# Shaping a minibinder against a bacterial DUF2958 protein

The target is a bacterial protein containing a DUF2958 domain, and the sequence used here may represent just one domain of it.

Target sequence: MKLLSDEQAEKLPPLYATENIATKDKIVKIKFFTPDSNWTWYAVEYDKNEKIFFGFVNGHYPEWGYFSLEELEQIKGPLGLHIERDIHFKEQPFGQIKELQ

The binder is a helical miniprotein of 94 residues.

Starting design: MSEVERLAEELRDLLAEIAREESKGGIESDSLKAARRHVSKLATGRPQPPVLSSNPLVLARGIEYHVKEARETYGSAGDRALELARQIIAVARQ

Backbone model:
Amino acid sequence: MKLLSDEQAEKLPPLYATENIATKDKIVKIKFFTPDSNWTWYAVEYDKNEKIFFGFVNGHYPEWGYFSLEELEQIKGPLGLHIERDIHFKEQPFGQIKELQ
Amino acid sequence: MSEVERLAEELRDLLAEIAREESKGGIESDSLKAARRHVSKLATGRPQPPVLSSNPLVLARGIEYHVKEARETYGSAGDRALELARQIIAVARQ
Repeated sequence: MKLLSDEQAEKLPPLYATENIATKDKIVKIKFFTPDSNWTWYAVEYDKNEKIFFGFVNGHYPEWGYFSLEELEQIKGPLGLHIERDIHFKEQPFGQIKELQ
Repeated sequence: MSEVERLAEELRDLLAEIAREESKGGIESDSLKAARRHVSKLATGRPQPPVLSSNPLVLARGIEYHVKEARETYGSAGDRALELARQIIAVARQ
């Protein structure tokens, strides 16, 4: 299953591109989620060669960090469901994401 | 033992020393906790608590991020920790 299209990948800035932007102002472009659990990933930056995102993960701990596209594609939740991309998520500044407030 | 694992063990020991000093002054910072979780996964020991990834490059970049967020409070030890994190990234990218 393909979680990220080439078109979406092209819209993400490369790793470190937002390092001088305040956390609340970083633009989150893509949201991934577990349909059978409560984990979410919010992607800000992406490296096409390494297939690594920088962003915010609300999982075991709410924390900023890095996550792998290939690992996301392989994860299955407790009911055997794969991670999905939230097609209704509109890009927005991190500080304005209501579900995180 | 791989070079990533060797560097990770050195960094783990350094972060443990930083954490001991921080505990004497209060609660360990969230950034330091996150860095220590990631480096424990890279080193041959088991992480506690679990971390998000098994990819060494993901873990190394996570360490760099969290050490960089916290390093001003740790002086020269923080500068050394950041240097080690960057060495791990360089090796992991090969």

The binding site centers on the target's strand residues E63 to S68, together with I52 and F54. Around this largely aromatic surface lie the target's loop residues Y16, W39, E50, H60 and Y61, and the helical E71. The binder meets it mainly through helix 3 and the preceding loop, with further contacts from helices 2 and 4.

All structures and binding effects here are predictions; none of these binders has been made or assayed. Each candidate is built from and compared with the current lead, the best design up to that point.

## The loop and the face of helix 3

The mutation S54R, in the binder's loop, leaves predicted binding unchanged. Serine and arginine both make a backbone hydrogen bond to target E71, an interaction that need not depend on the side chain. The added positive charge finds no salt bridge, and the starting design remains the current lead.

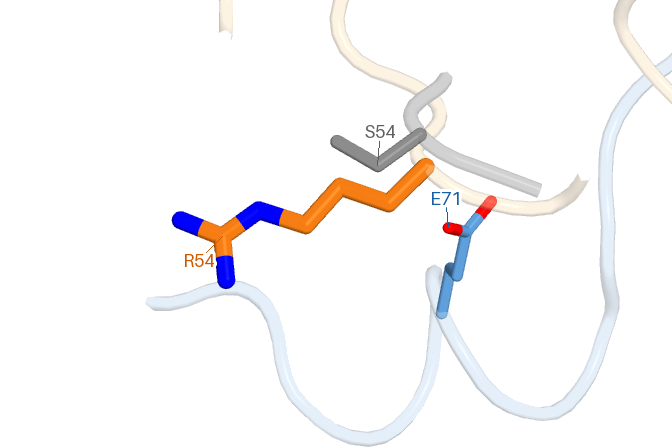
S54R beside target E71, with the old side chain in gray, the new one in orange and the target in blue. Here and below, any dashes link polar atoms that lie close in one sampled model; the text goes by what most predictions agree on, which may be fewer bonds.

With Y65K in helix 3, predicted affinity falls sharply. The tyrosine rests against target F54 and W64. Lysine still reaches both, as well as target G65 and Y66, but binder H66 loses its hydrogen bond to the backbone of target W64. A flexible, charged chain is probably a poor substitute for a ring on this aromatic patch, and the tyrosine stays.

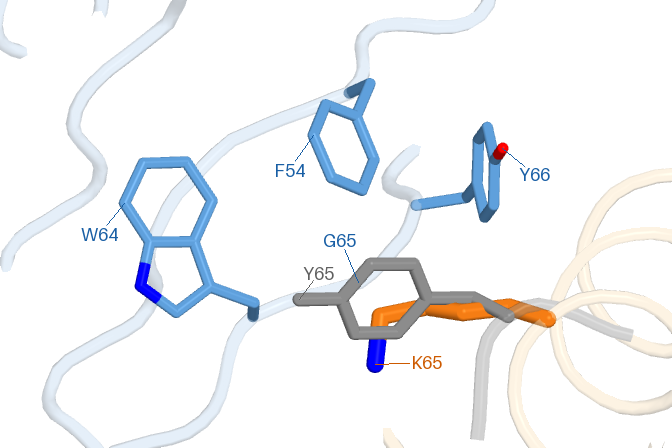
Y65K with target F54, W64, G65 and Y66.

G62T, also in helix 3, increases predicted affinity greatly. Glycine only grazes target Y66, whereas threonine sits against target G65 and hydrogen-bonds to the Y66 backbone. Binder L52 also moves from target V57 to W41 and I75. Two facing glycines can leave a gap, which the new side chain plausibly fills. This candidate becomes the current lead.

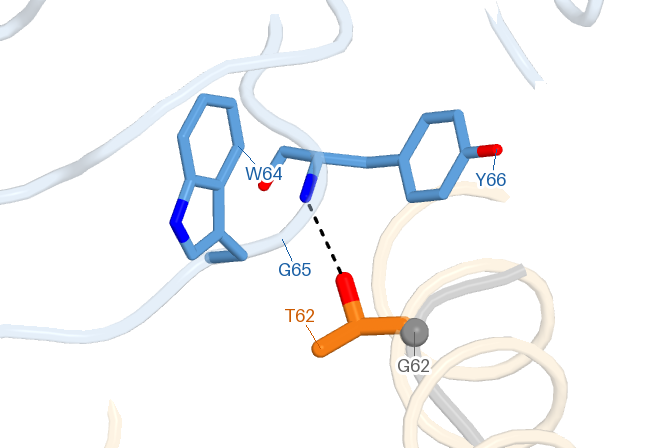
G62T opposite target W64, G65 and Y66.

The loop mutation N55D is predicted to be very harmful. Asparagine makes a backbone hydrogen bond to target E71, while aspartate is scarcely in contact with it. Binder L52 also leaves target W39, W41 and I75 for V57. Repulsion between the two carboxylates may displace the loop. The mutation is dropped.

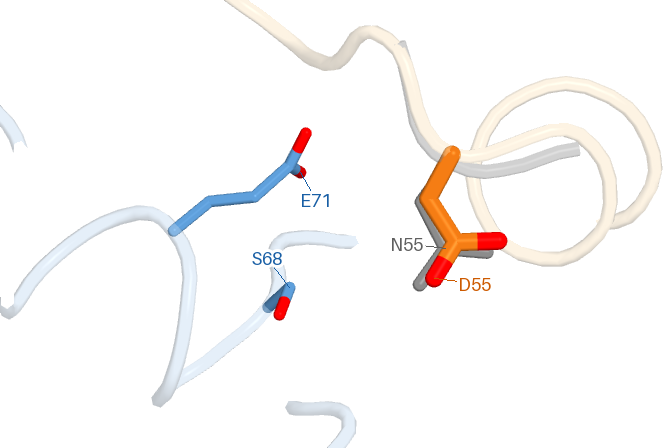
N55D near target S68 and E71.

Predicted binding is improved by P50G, earlier in the same loop. Proline lies against target H60, but glycine only brushes target W39, H60, Y61 and E63, and binder L52 loses touch with target I75. These contacts do not explain the gain, though a freer backbone might let the loop settle with less strain. P50G joins G62T in the current lead.

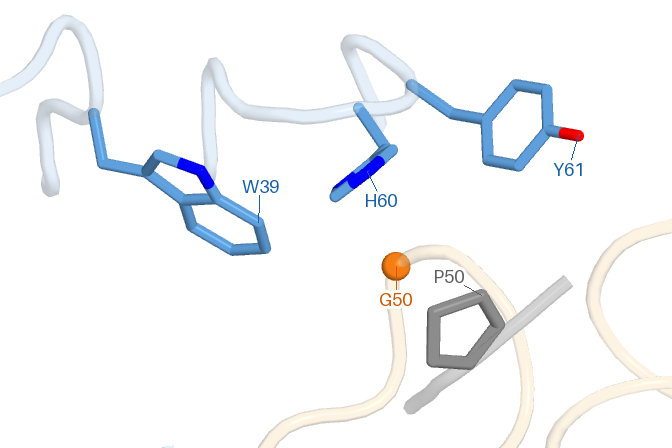
P50G with target W39, H60 and Y61, the old binder laid onto the new pose.

## Outlying positions and the charged rim

I27Y, in another binder loop, is predicted to be harmless but brings no benefit. Neither isoleucine nor tyrosine keeps a lasting contact with the target, so the ring presumably has nothing to engage. It is not carried forward.

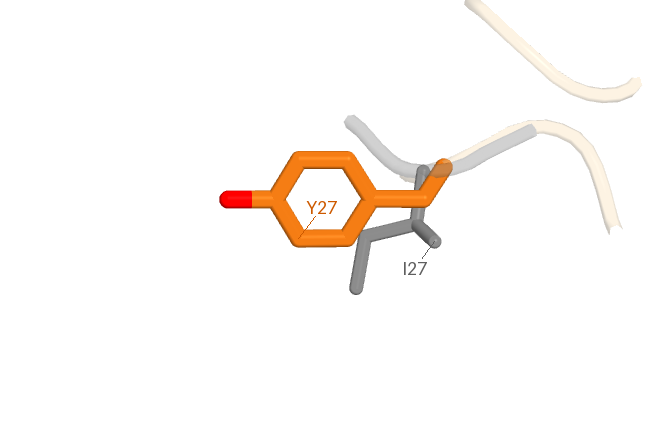
I27Y, with no target residue close enough to be drawn.

Predicted affinity decreases with R37D in helix 2. Arginine lies along target Y61 and forms a salt bridge with target E63. Aspartate offers only a hydrogen bond to Y61. The likely cost is the exchange of a long, complementary side chain for a short one with the same charge as E63, and arginine is retained.

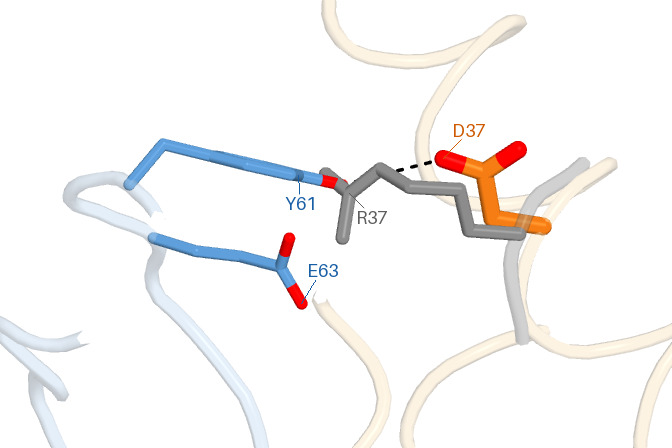
R37D beside target Y61 and E63.

After R61K in helix 3, predicted binding is unchanged. Lysine preserves the hydrogen bond to target Y16 and the contact with target Y66, but gives up target L15 and the salt bridge to E50. Elsewhere, binder P49 gains target H60 and binder V58 loses target F67. This salt bridge appears dispensable, and the current lead stands.

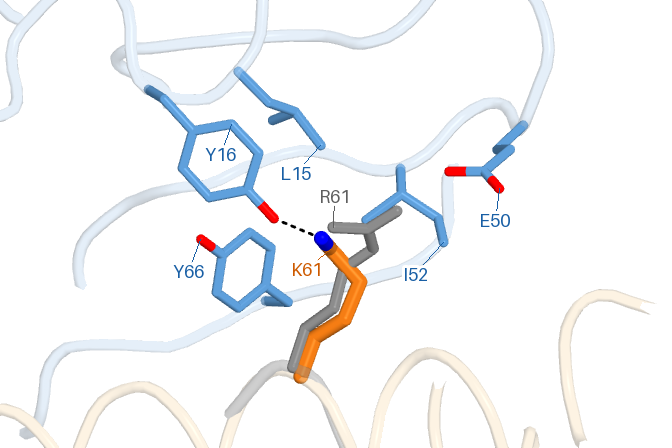
R61K among target L15, Y16, E50, I52 and Y66.

E64F, a turn farther along helix 3, also leaves predicted affinity about level. The glutamate's hydrogen bond to target Y16 disappears, and phenylalanine finds no stable partner. The bond may be worth little because water competes for such groups at an interface's edge. The mutation is not kept.

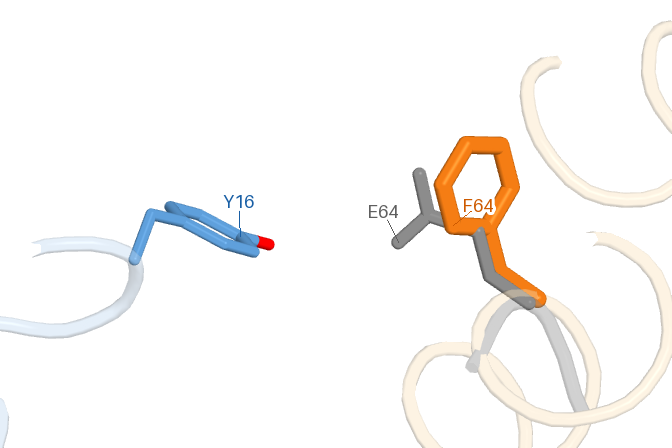
E64F near target Y16.

## The start of helix 3 and its surroundings

Predicted binding is greatly reduced by V58L in helix 3. Valine nestles among target I52, Y66, F67 and S68, and leucine loses Y66 from this set. Binder L57 also parts from target E50 and I52, and binder N55 loses its backbone hydrogen bond to target E71. The longer side chain seems to lever its neighbors away, so valine stays.

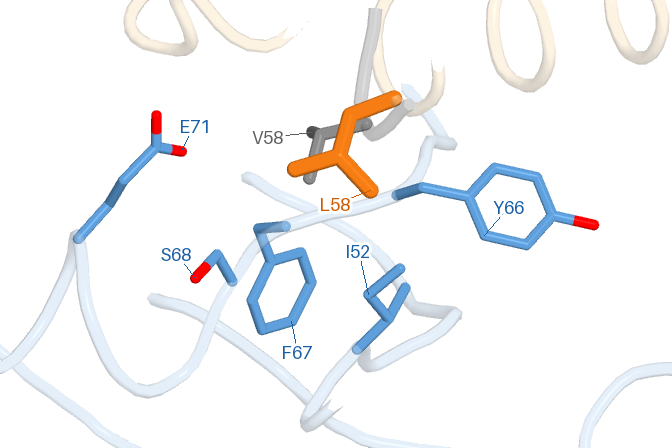
V58L with target I52, Y66, F67, S68 and E71.

A candidate combining A34T and R37A in helix 2 with L57Y in helix 3 is inferior by the score. Threonine makes firmer contact with target E63 than alanine does, but binder position 37 loses both target Y61 and the E63 salt bridge. Tyrosine keeps leucine's contacts with target E50 and I52, while binder V58 loses target I52, F67 and S68. Either lost charge pairing or crowding could be responsible; the effects cannot be separated, and none of these mutations is kept.

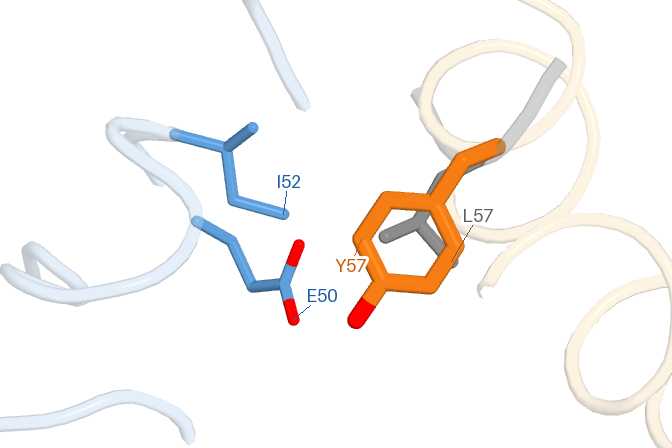
L57Y beside target E50 and I52.

With V58Y, predicted affinity falls. Tyrosine retains target I52 and Y66 but trades F67 and S68 for E50, and the binder shifts on the site. Target E71 now meets binder P49 and G50 in place of S53 and N55. Binder H38 gains a hydrogen bond to target E63, and binder L52 leaves target W39. The ring is probably too large for the original arrangement, and the candidate is set aside.

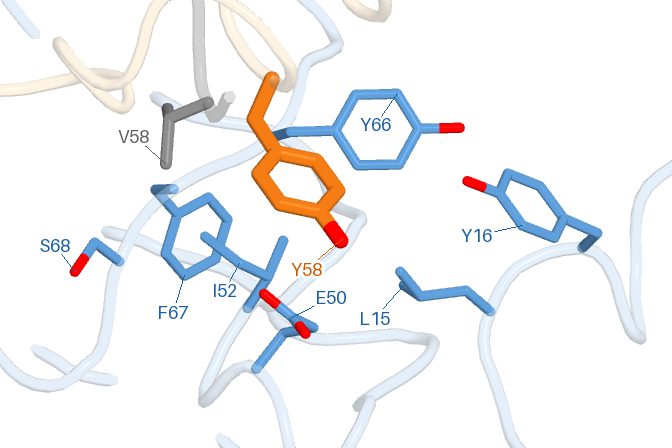
V58Y among target residues including E50, I52, Y66, F67 and S68.

The loop mutation L52M makes no appreciable difference to predicted binding. Methionine maintains leucine's contact with target W39 and extends to target I75. Either nonpolar side chain seems adequate here, and the current lead keeps leucine.

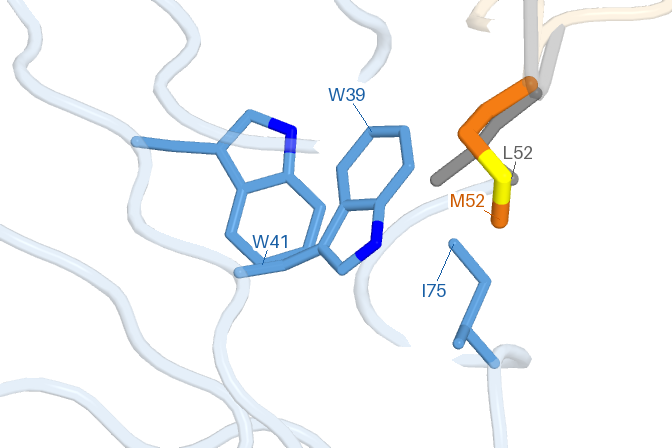
L52M with target W39, W41 and I75.

P49Y, in the same loop, is predicted to be neutral. Proline touches target Y61; tyrosine does too, while also leaning on and hydrogen-bonding to target H60. Binder L52 gains target I75 as well. The added contacts yield no net advantage, for reasons the structure leaves unclear, and proline remains.

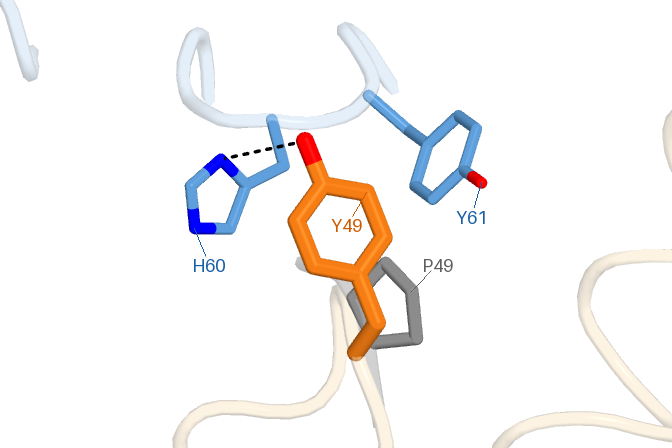
P49Y beside target H60 and Y61.

Predicted affinity decreases with L57W in helix 3. Like leucine, tryptophan contacts target E50 and I52, but its neighbors rearrange. Binder V58 loses target I52, binder N55 loses its backbone bond to target E71, and binder L52 moves from target W39 to V57, E63 and G65. The bulky indole likely disturbs the seating of helix and loop, and it is not adopted.

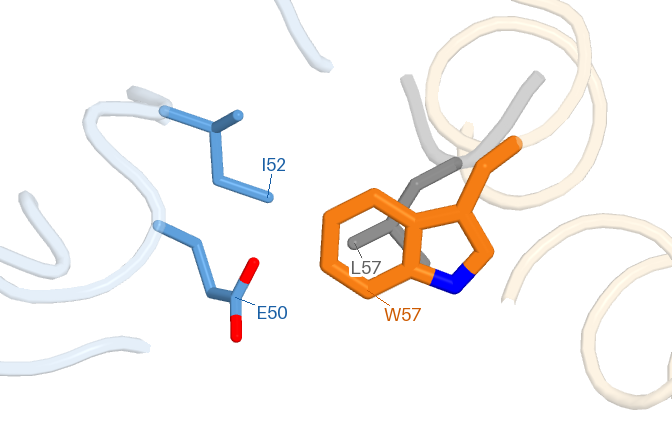
L57W against target E50 and I52.

## Along helix 3 and the flanking helices

E64D leaves predicted binding unchanged. The shorter aspartate loses the hydrogen bond to target Y16 and makes no other persistent contact. Together with E64F, this suggests that binder position 64 contributes little. The current lead stands.

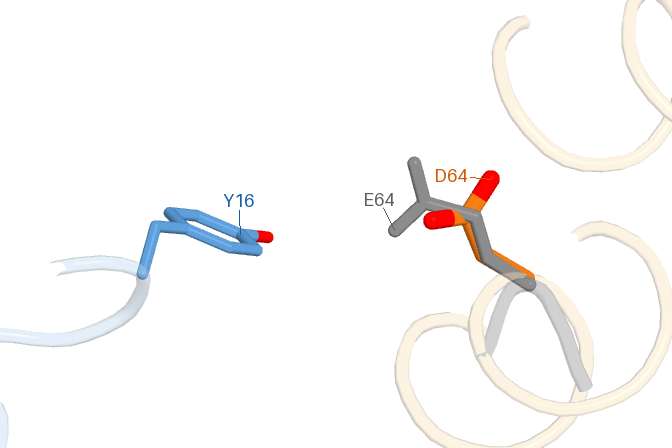
E64D near target Y16.

V58A is predicted to be harmless. Alanine holds on to target I52 and Y66 but no longer reaches F67 or S68, and binder L52 exchanges target W39 for V57, E63 and G65. Compared with leucine and tyrosine, this result points to a size limit: spare room is tolerated more readily than extra bulk. With no gain from alanine, valine is retained.

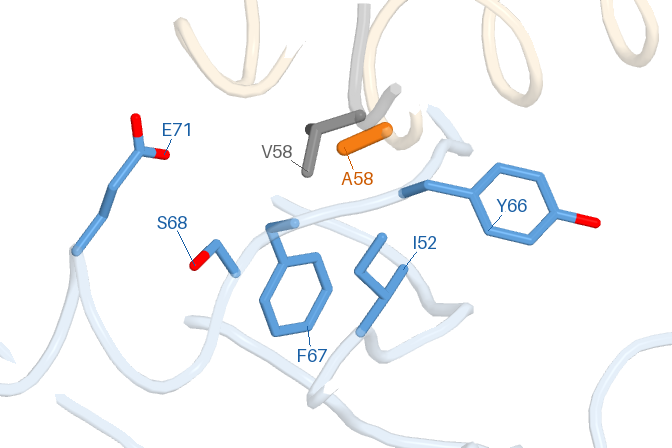
V58A with target I52, Y66, F67, S68 and E71.

Predicted affinity holds steady with T62V. Valine resembles threonine in shape but has no hydroxyl, so it fits against target G65 and Y66 without the hydrogen bond to the Y66 backbone. The benefit of G62T therefore probably comes mostly from filling space with a small, branched side chain. Threonine stays in the current lead.

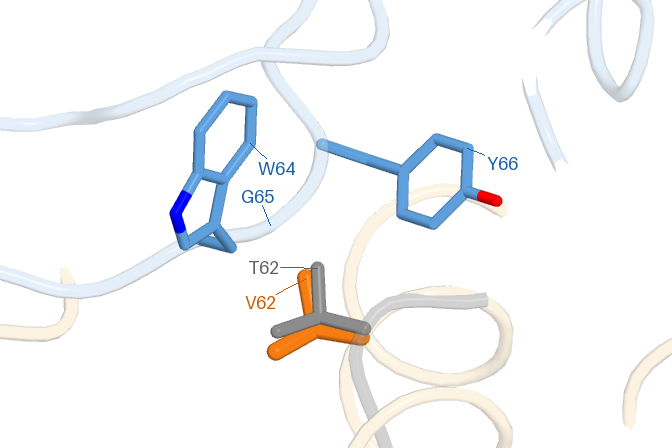
T62V opposite target W64, G65 and Y66.

When H38Y in helix 2, R61L in helix 3 and G78L in helix 4 are made together, predicted affinity rises. Tyrosine hydrogen-bonds to target E63, which histidine hardly reaches. Binder L61 gives up arginine's contacts with target L15, Y16 and E50, keeps Y66 and adds I52. Binder position 78 has no sustained target contact before or after. The new hydrogen bond, the nonpolar fit at position 61 or a steadier helix 4 could each contribute, but no variant isolates them. All three mutations are carried forward.

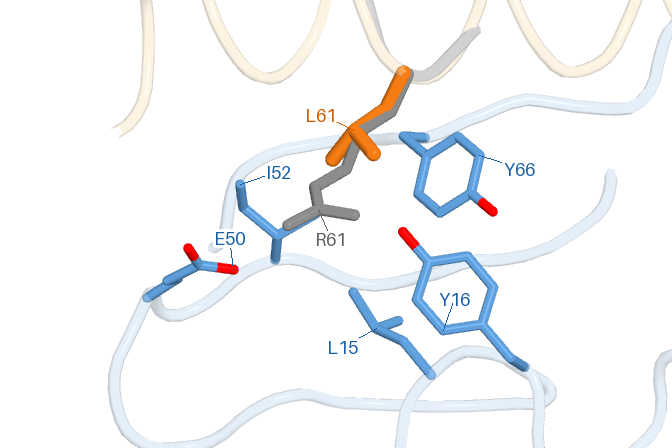
R61L among target L15, Y16, E50, I52 and Y66.

## The whole interface

This last candidate is the best overall. It carries H38Y, P50G, R61L, G62T and G78L, and its predicted binding is greatly improved over the starting design, with a confidently modelled interface.

Final design: MSEVERLAEELRDLLAEIAREESKGGIESDSLKAARRYVSKLATGRPQPGVLSSNPLVLALTIEYHVKEARETYGSALDRALELARQIIAVARQ

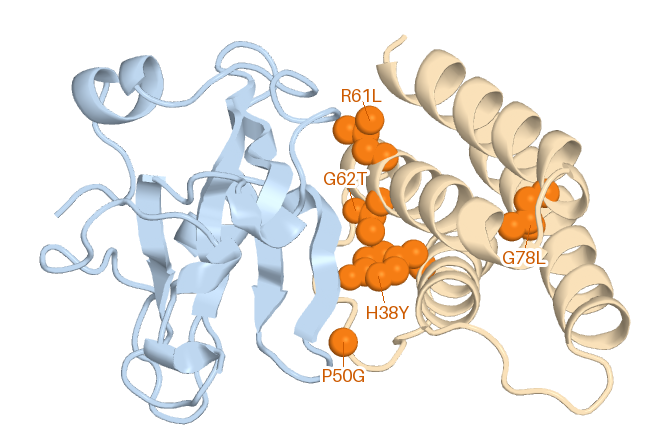
The final complex, with the target in pale blue, the binder in pale orange and the side chains that differ from the start as orange spheres.

The predictions favor a binder whose helix 3 fits closely against the target's strands. Binder position 62 calls for a small, branched residue, threonine or valine, opposite target G65. Position 65 does far better with tyrosine than lysine against target F54 and W64. Position 58 should stay as small as valine or alanine, and position 57 prefers leucine to tryptophan. Position 61 accepts arginine or lysine, and holds leucine in the best combination.

Around that core, the predictions favor partners for the target's acidic residues: binder R37 for target E63, joined by Y38 in the best design, and binder S53 to N55 for target E71. The binder's loop does better with glycine than proline at position 50 and takes leucine or methionine at 52, while the substitutions tried at 27, 49, 54 and 64 matter little. The changes to avoid are negative charge at binder positions 37 and 55, extra bulk at 57 and 58, glycine at 62 and lysine in place of the ring at 65.